Engineer: The target is the small subunit of bacterial assimilatory nitrite reductase [NAD(P)H]: MEALENAVSDLNVTPVWKRLCLMEEIPRLGSRVVKSSAGDLAVFRTADDEVFAVHDKCPHKGGPLSQGIVHGRSVTCPLHSWKIDLTTGQAQAPDVGCTKPFRVKVEDGLVWLALG

The starting nanobody is: DVQLVESGGGLVQAGGSLRLSCAASGFTFSDYTMYWGRQAPGKGREWVSGIYYDSGATAYASSVKGRFTISRDNAKNTLYLQMNNLKPEDTALYYCVKPEYDSDSPTFYIDAEDYWGQGTQVTVSS

Here is the predicted structure of the unmutated complex.
Amino acid sequence: MEALENAVSDLNVTPVWKRLCLMEEIPRLGSRVVKSSAGDLAVFRTADDEVFAVHDKCPHKGGPLSQGIVHGRSVTCPLHSWKIDLTTGQAQAPDVGCTKPFRVKVEDGLVWLALG
Amino acid sequence: DVQLVESGGGLVQAGGSLRLSCAASGFTFSDYTMYWGRQAPGKGREWVSGIYYDSGATAYASSVKGRFTISRDNAKNTLYLQMNNLKPEDTALYYCVKPEYDSDSPTFYIDAEDYWGQGTQVTVSS
């Protein structure tokens, strides 16, 4: 696409949205693990019905974030209690590291996930 | 064997109504969120509507919201789609769709294929 080639990073941002589930299938203050060609993702639902997706891997030693405790827009890793900001995938200070965030949206109660 | 058998399609004039049914067997229907999908001529498959296992939540594609109503009868293992105010762009083969995993599964597979029935044809004339 010619218009996207004028911005170097935009060549890889054409998402393919896939239907995942109804939002009600994700527990509030909890998550579902999504297995994909991009690896395992954790899809979280906050108390306010916001939905976020990150790789299901804590930047510290790879613990499964899906088993963590959700607070606000963050998840606390179950292994060493690192707090990960779900909006960015970044560990909160003083810890350092990130897990990849994925685009996710809710349309009329249906959750869509983009892997690309 | 999962079996999904759709019925109730047909030819209808714009503004008309149809009610589709899907008889389900080979799995515990009441454990699963269920969906309707469709495929119009020359287009890929698209989702239409979904309903939680206990009917406690529903979802609709924006193109059908307000006109279509999904429902289910878990005692009869049957999924329904009431389609009102039909438009020519609703012309499609309509499919009953079962996801791979039940509603309480902690793990989904985004790339796994859902189970799709044989479909029932809906044709809306102007």

Analyst: Every structure and binding outcome here is computed, not measured.

Engineer: Numbering sequentially along each chain, the first variant gives the binder histidine in place of Thr107, glycine in place of Tyr109 and asparagine in place of Asp114. What happens?

Analyst: In this CDR3 stretch, Thr107 touches target Val33 and Lys35, Tyr109 also touches Lys35, and Asp114 forms a salt bridge with target Arg19. The variant scores far below the starting design, our template, and has no reliable placement. Losing a charge pair while glycine loosens the loop may explain that.

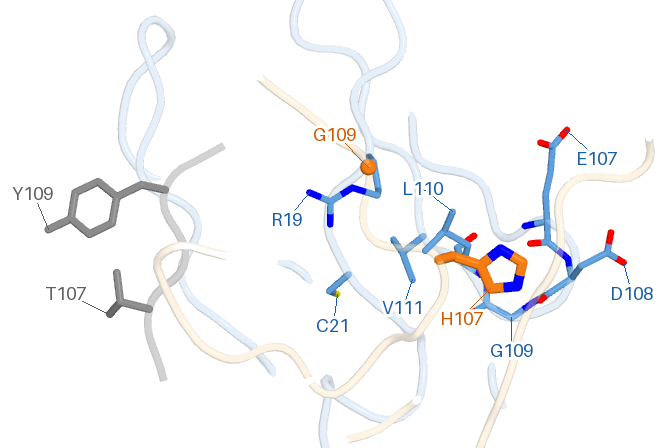
Histidine in place of Thr107 and glycine in place of Tyr109 are overlaid on the template pose, with old side chains gray, new ones orange and target residues, including Arg19 and Cys21, blue. Each close-up shows one of several predicted models, with close polar atoms joined by dashes; the discussion ignores those that don't recur across predictions.

Engineer: What about isoleucine in place of Thr33 and glycine in place of Tyr35, in CDR1?

Analyst: Both old residues hydrogen-bond to target Glu25. Thr33 also touches target Leu22, and Tyr35 bonds to target Arg19. This comes out far behind in the prediction. Its pose is uncertain, but neither replacement can make those side-chain bonds, a likely cost.

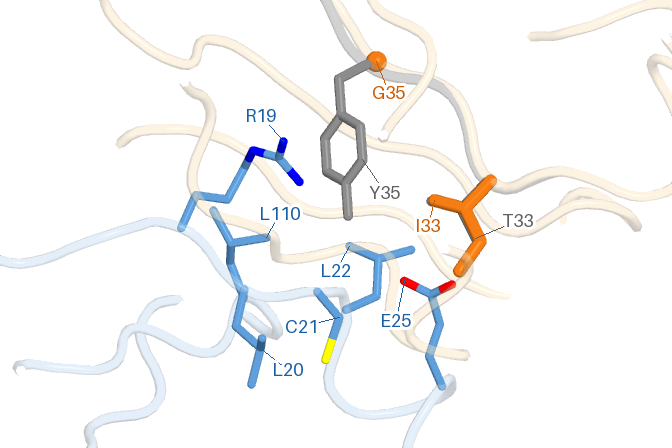
Glycine in place of Tyr35 and isoleucine in place of Thr33 are overlaid on the template pose by target Arg19 and Glu25.

Engineer: And isoleucine in place of Thr33, alanine in place of Gly50, phenylalanine in place of Ala57 and tryptophan in place of Pro106?

Analyst: Besides Thr33's contacts, Gly50 grazes target Leu22, Ala57 meets target Glu24, and Pro106 shares a backbone bond with target Val33. Binding is far less likely, by the model, and no clear pose emerges. Every edit adds bulk, so crowding is plausible.

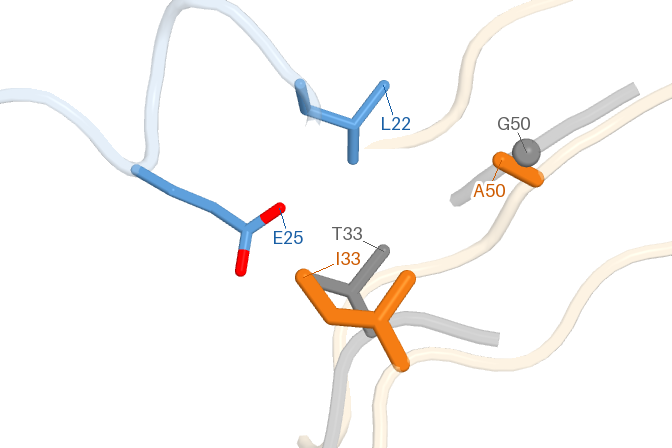
Isoleucine in place of Thr33 and alanine in place of Gly50 appear with target Leu22 and Glu25.

Engineer: How about glutamate in place of Tyr109 and isoleucine in place of Asp111?

Analyst: Tyr109 rests on target Lys35, while Asp111 pairs with target Lys18 and bonds to the backbone of target Ser37. The variant scores far below the template, without a dependable pose. Isoleucine's side chain can reproduce neither of Asp111's interactions, which may contribute.

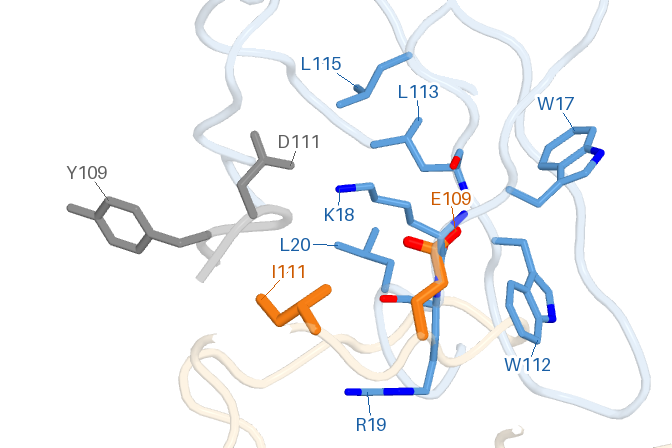
Isoleucine in place of Asp111 and glutamate in place of Tyr109 are overlaid on the template pose by target Lys18 and Leu20.

Engineer: What does threonine in place of Ile110 do, with tryptophan in place of Asp114?

Analyst: Ile110 nestles among target Lys18, Leu20, Val34 and Ser36, and Asp114 pairs with target Arg19. The variant comes out behind in the prediction. Thr110 keeps a backbone bond to target Lys35 but leaves Leu20 and Val34. Trp114 lies against Arg19 and Leu20. Both CDR3 salt bridges disappear, as does binder Tyr35's hold on Arg19, probably outweighing the new packing.

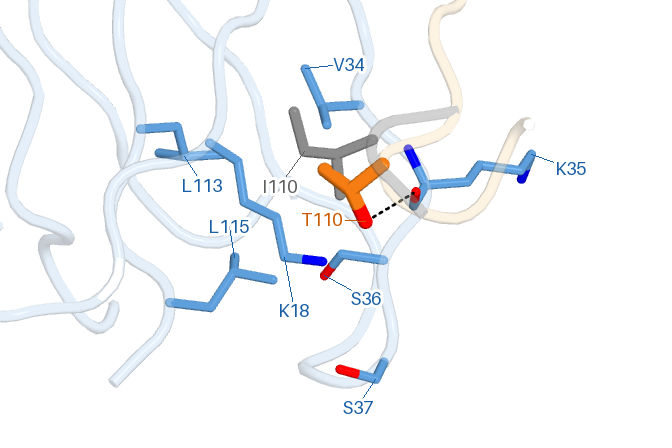
Threonine in place of Ile110 appears with target Lys18, Val34 and Lys35.

Engineer: Consider histidine in place of Thr33, threonine in place of Pro106, tryptophan in place of Phe108 and aspartate in place of Ile110.

Analyst: Phe108 covers target Leu20, Cys21, Glu25 and Arg32. With Pro106 and Ile110, it pairs backbones with the target strand carrying Val33 and Lys35, while Thr33 bonds to Glu25. This scores far below the template. His33 and Trp108 preserve their positions' contacts, but Thr106 loses its backbone bond, Asp110 leaves Leu20 and Val34, and binder Lys65 and Asp111 lose their salt bridges. Charge at a greasy site is one suspect.

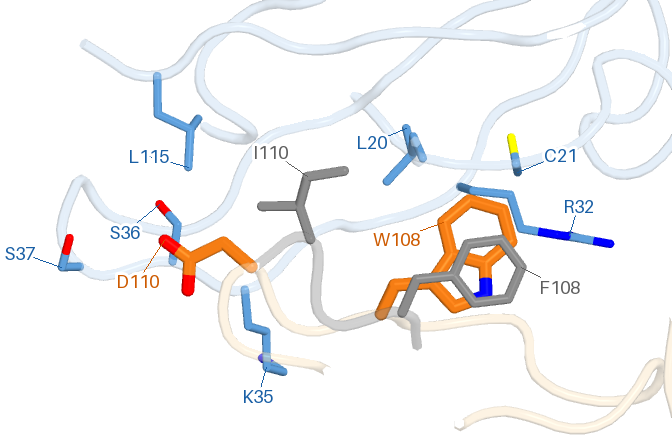
Tryptophan in place of Phe108 and aspartate in place of Ile110 appear with target Leu20, Arg32 and Lys35, the template overlaid on the new pose.

Engineer: What of leucine in place of Thr33, leucine in place of Tyr52 and histidine in place of Asp104?

Analyst: Thr33 and Tyr52 touch target Leu22 and Glu25, Tyr52 also reaches target Glu24, and Asp104 grazes target Arg32. By the model, this is less likely to bind. Leu33 lacks the Glu25 bond, Leu52 misses Glu24, and His104 has no stable partner. Binder Ser105 and Pro106 also lose hydrogen bonds, so the cost may be spread across loops.

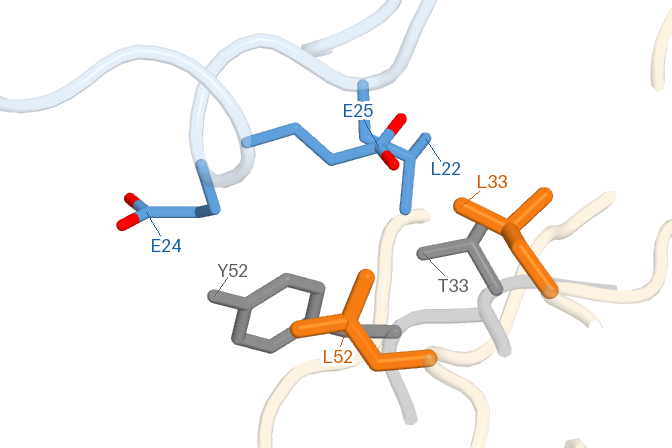
Leucine in place of Tyr52 and of Thr33 appears with target Leu22, Glu24 and Glu25.

Engineer: And aspartate in place of Thr33 with glycine in place of Asp111?

Analyst: Thr33 bonds to target Glu25, and Asp111 to target Lys18 and Ser37. The prediction puts this far behind, with no settled pose. Asp33 might repel Glu25, and glycine cannot form a salt bridge.

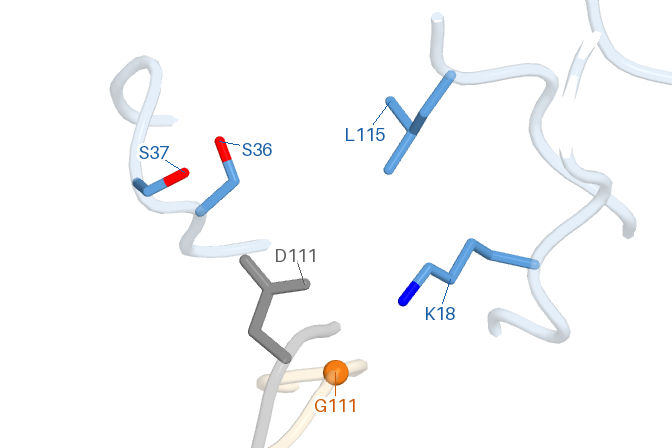
Glycine in place of Asp111 appears with target Lys18 and Ser37.

Engineer: Take arginine in place of Tyr35, serine in place of Gly50, serine in place of Ile51 and valine in place of Ala59.

Analyst: Tyr35 links target Arg19 and Glu25, Gly50 and Ile51 skim target Leu22, and Ala59 touches target Gly109. The variant scores far below the template and cannot be placed confidently. Arg35 could repel Arg19, or the CDR2 edits could disturb the binder's fold.

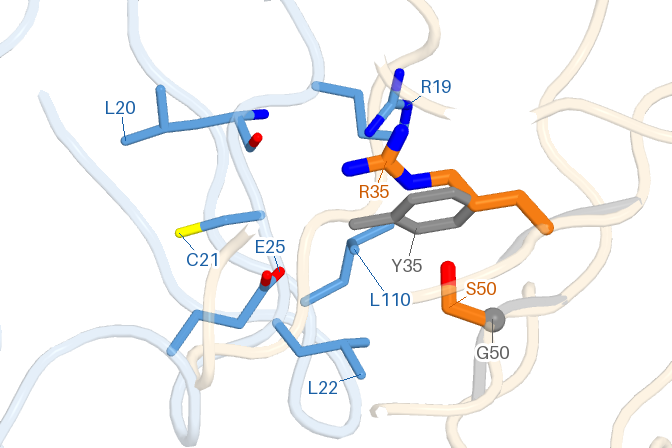
Arginine in place of Tyr35 and serine in place of Gly50 are overlaid on the template pose by target Arg19 and Leu22.

Engineer: What about histidine in place of Tyr35 and proline in place of Ile51?

Analyst: Tyr35 again bonds to target Arg19 and Glu25, while Ile51 hardly reaches the target. This is far less likely to bind, by the model, and its contacts are unresolved. Histidine may be too short to span both partners, and proline may distort the strand.

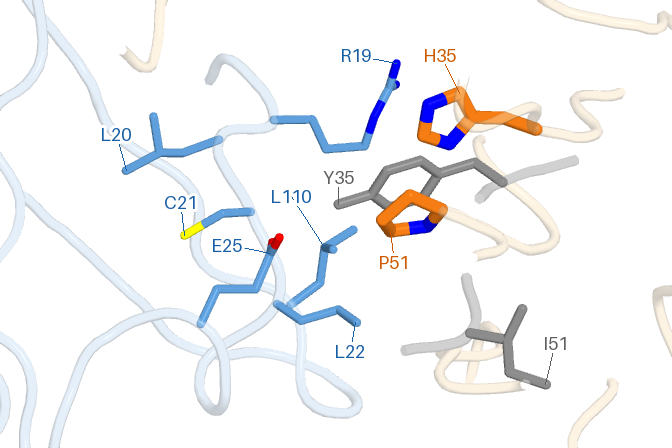
Histidine in place of Tyr35 and proline in place of Ile51 appear with target Arg19, Leu22 and Glu25.

Engineer: How does leucine in place of Asp104 fare, with tyrosine in place of Phe108?

Analyst: Asp104 grazes target Arg32, and Phe108 covers target Leu20, Cys21, Glu25 and Arg32. The variant comes out ahead in the prediction and becomes the template. Tyr108 keeps that packing and adds a hydrogen bond to Glu25, while Leu104 stays peripheral. Keeping the ring probably preserves the fit, but neither edit can be credited alone.

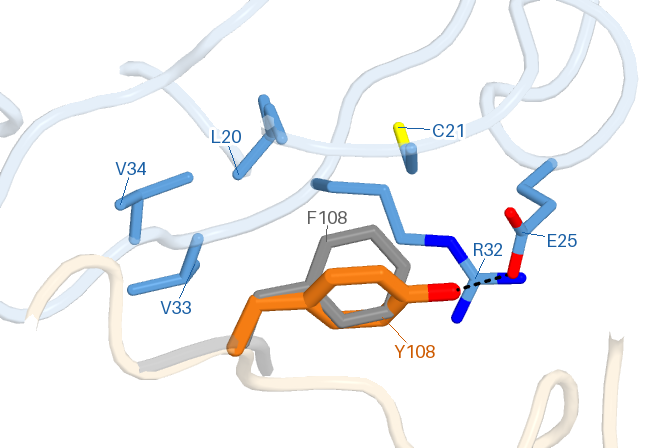
Tyrosine in place of Phe108 appears with target Leu20, Glu25 and Arg32.

Engineer: And serine in place of Thr33, glutamate in place of Leu104 and threonine in place of Ser105?

Analyst: Thr33 touches target Leu22 and bonds to target Glu25. Leu104 skims target Arg32, to which Ser105 makes a backbone bond. This scores above the template and replaces it. Ser33 keeps the Glu25 bond, while Glu104 and Thr105 make no lasting contact. Binder Pro106, Tyr108 and Asp111 gain contacts with target Arg32, Val34 and Ser37 respectively, but other hydrogen bonds vanish, leaving the cause unclear.

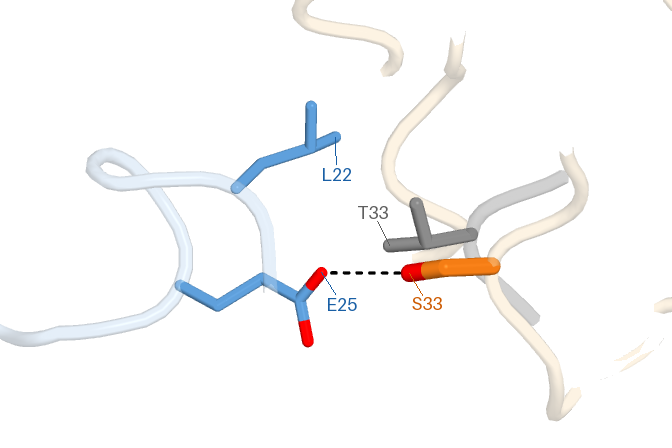
Serine in place of Thr33 appears with target Leu22 and Glu25.

Engineer: What follows from methionine in place of Ile51 and isoleucine in place of Tyr108?

Analyst: Ile51 grazes target Leu22. Tyr108 covers target Leu20, Cys21, Arg32 and Val34 and bonds to Glu25. The variant falls far behind in the prediction. Met51 remains marginal, and Ile108 keeps the backbone pairing but loses Val34 and Glu25. A branched side chain probably fills this site less well than a ring.

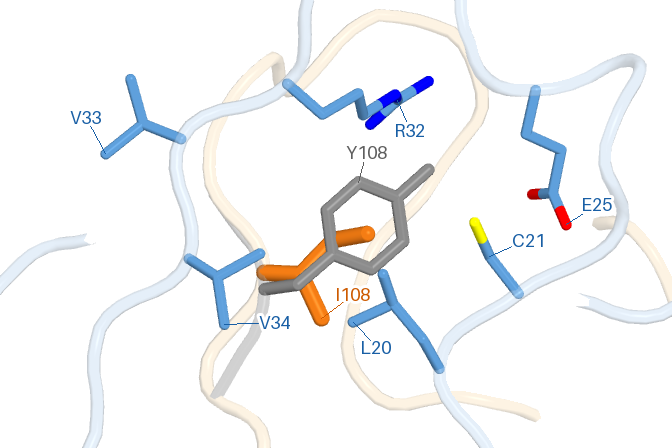
Isoleucine in place of Tyr108 appears with target Leu20, Glu25 and Val34.

Engineer: Consider glutamine in place of Gly50, lysine in place of Tyr108 and glutamate in place of Asp111.

Analyst: Gly50 borders target Leu22, Tyr108 covers the patch around target Leu20, and Asp111 holds target Lys18 and Ser37. This scores far below the template, with no trustworthy pose. Lysine may suit that largely nonpolar patch poorly, and glutamine may lack room.

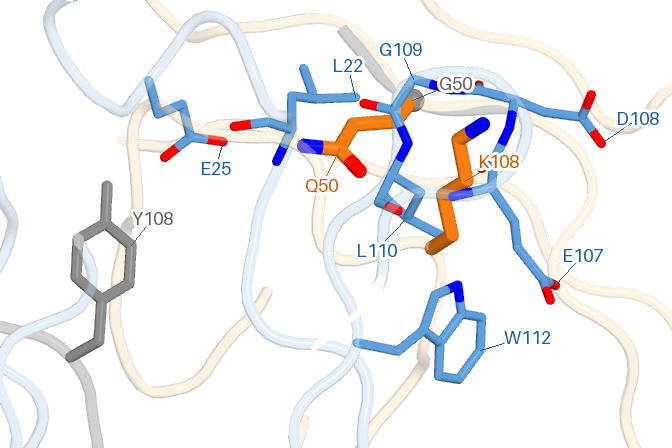
Lysine in place of Tyr108 and glutamine in place of Gly50 are overlaid on the template pose by target Leu22 and Glu25.

Engineer: How about glutamine in place of Glu100, glycine in place of Pro106 and phenylalanine in place of Tyr108?

Analyst: Glu100 has no stable target partner, Pro106 touches target Arg32, and Tyr108 bonds to target Glu25. The prediction is about level, so the template stays. Gln100 remains unengaged, Gly106 only brushes the target, and Phe108 lies against Glu25 without the bond. The tyrosine hydroxyl therefore seems dispensable.

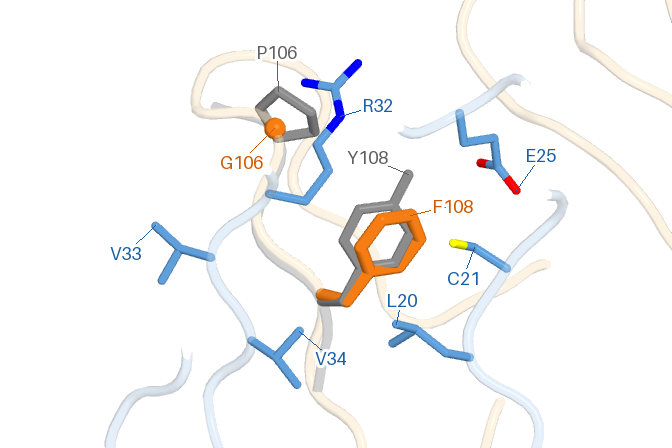
Phenylalanine in place of Tyr108 and glycine in place of Pro106 appear with target Glu25 and Arg32.

Engineer: And glutamate in place of Asp54, glutamine in place of Glu100, arginine in place of Pro106 and phenylalanine in place of Tyr108?

Analyst: Neither old acid steadily contacts the target, while Pro106 and Tyr108 both touch target Arg32. The variant is more likely to bind, by the model, and becomes the template. Glu54 and Gln100 stay unengaged, Phe108 keeps the backbone pairing, and Arg106 lies against Arg32 despite their like charges. Only Glu54 and Arg106 distinguish this from the previous variant. Arginine's packing may help, but the contacts do not settle it.

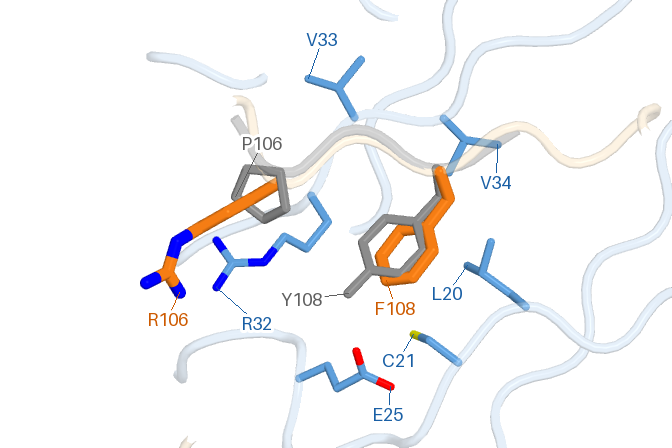
Phenylalanine in place of Tyr108 and arginine in place of Pro106 appear with target Leu20 and Arg32.

Engineer: What about threonine in place of Ser33, phenylalanine in place of Tyr52 and threonine in place of Ser55?

Analyst: Ser33 bonds to target Glu25, Tyr52 rests on target Glu24 and Glu25, and Ser55 has no steady partner. This scores about even with the template, which is kept. Thr33 retains the bond and touches target Leu22, Phe52 retains the packing, and Thr55 stays free. The chemistry that matters is apparently conserved.

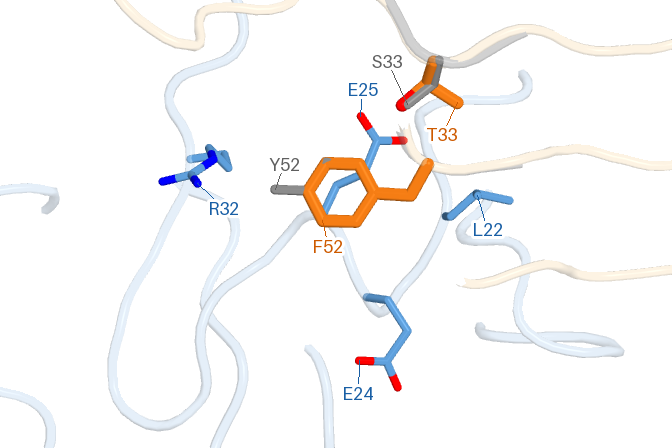
Phenylalanine in place of Tyr52 and threonine in place of Ser33 appear with target Leu22, Glu24 and Glu25.

Engineer: Which design is best overall?

Analyst: The current template, carrying Ser33, Glu54, Gln100, Glu104, Thr105 and Arg106, comes out far ahead of the start in the prediction, with a confidently modelled interface: DVQLVESGGGLVQAGGSLRLSCAASGFTFSDYSMYWGRQAPGKGREWVSGIYYESGATAYASSVKGRFTISRDNAKNTLYLQMNNLKPEDTALYYCVKPQYDSETRTFYIDAEDYWGQGTQVTVSS

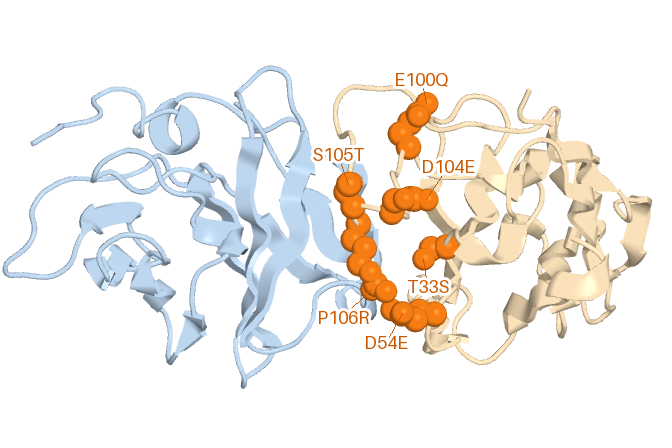
The final complex shows the target in pale blue and the binder in pale orange, with side chains that differ from the start as orange spheres.

Engineer: What does this target want from a binder?

Analyst: The predictions favor a CDR3 that pairs backbones with target Val33 and Lys35, with phenylalanine or tyrosine at binder position 108 and isoleucine at 110 against target Leu20. They favor aspartates at 111 and 114 opposite target Lys18 and Arg19. Around target Glu25, the binder does best with serine or threonine at 33, tyrosine at 35 and an aromatic ring at 52. Its framework Trp47, never varied, covers target Leu110 and Trp112.

Because the edits come in groups, single-position lessons are inferences. They point away from removing those aspartates, replacing Tyr35, enlarging Gly50, losing the ring at 108, or putting charge at 108 or 110.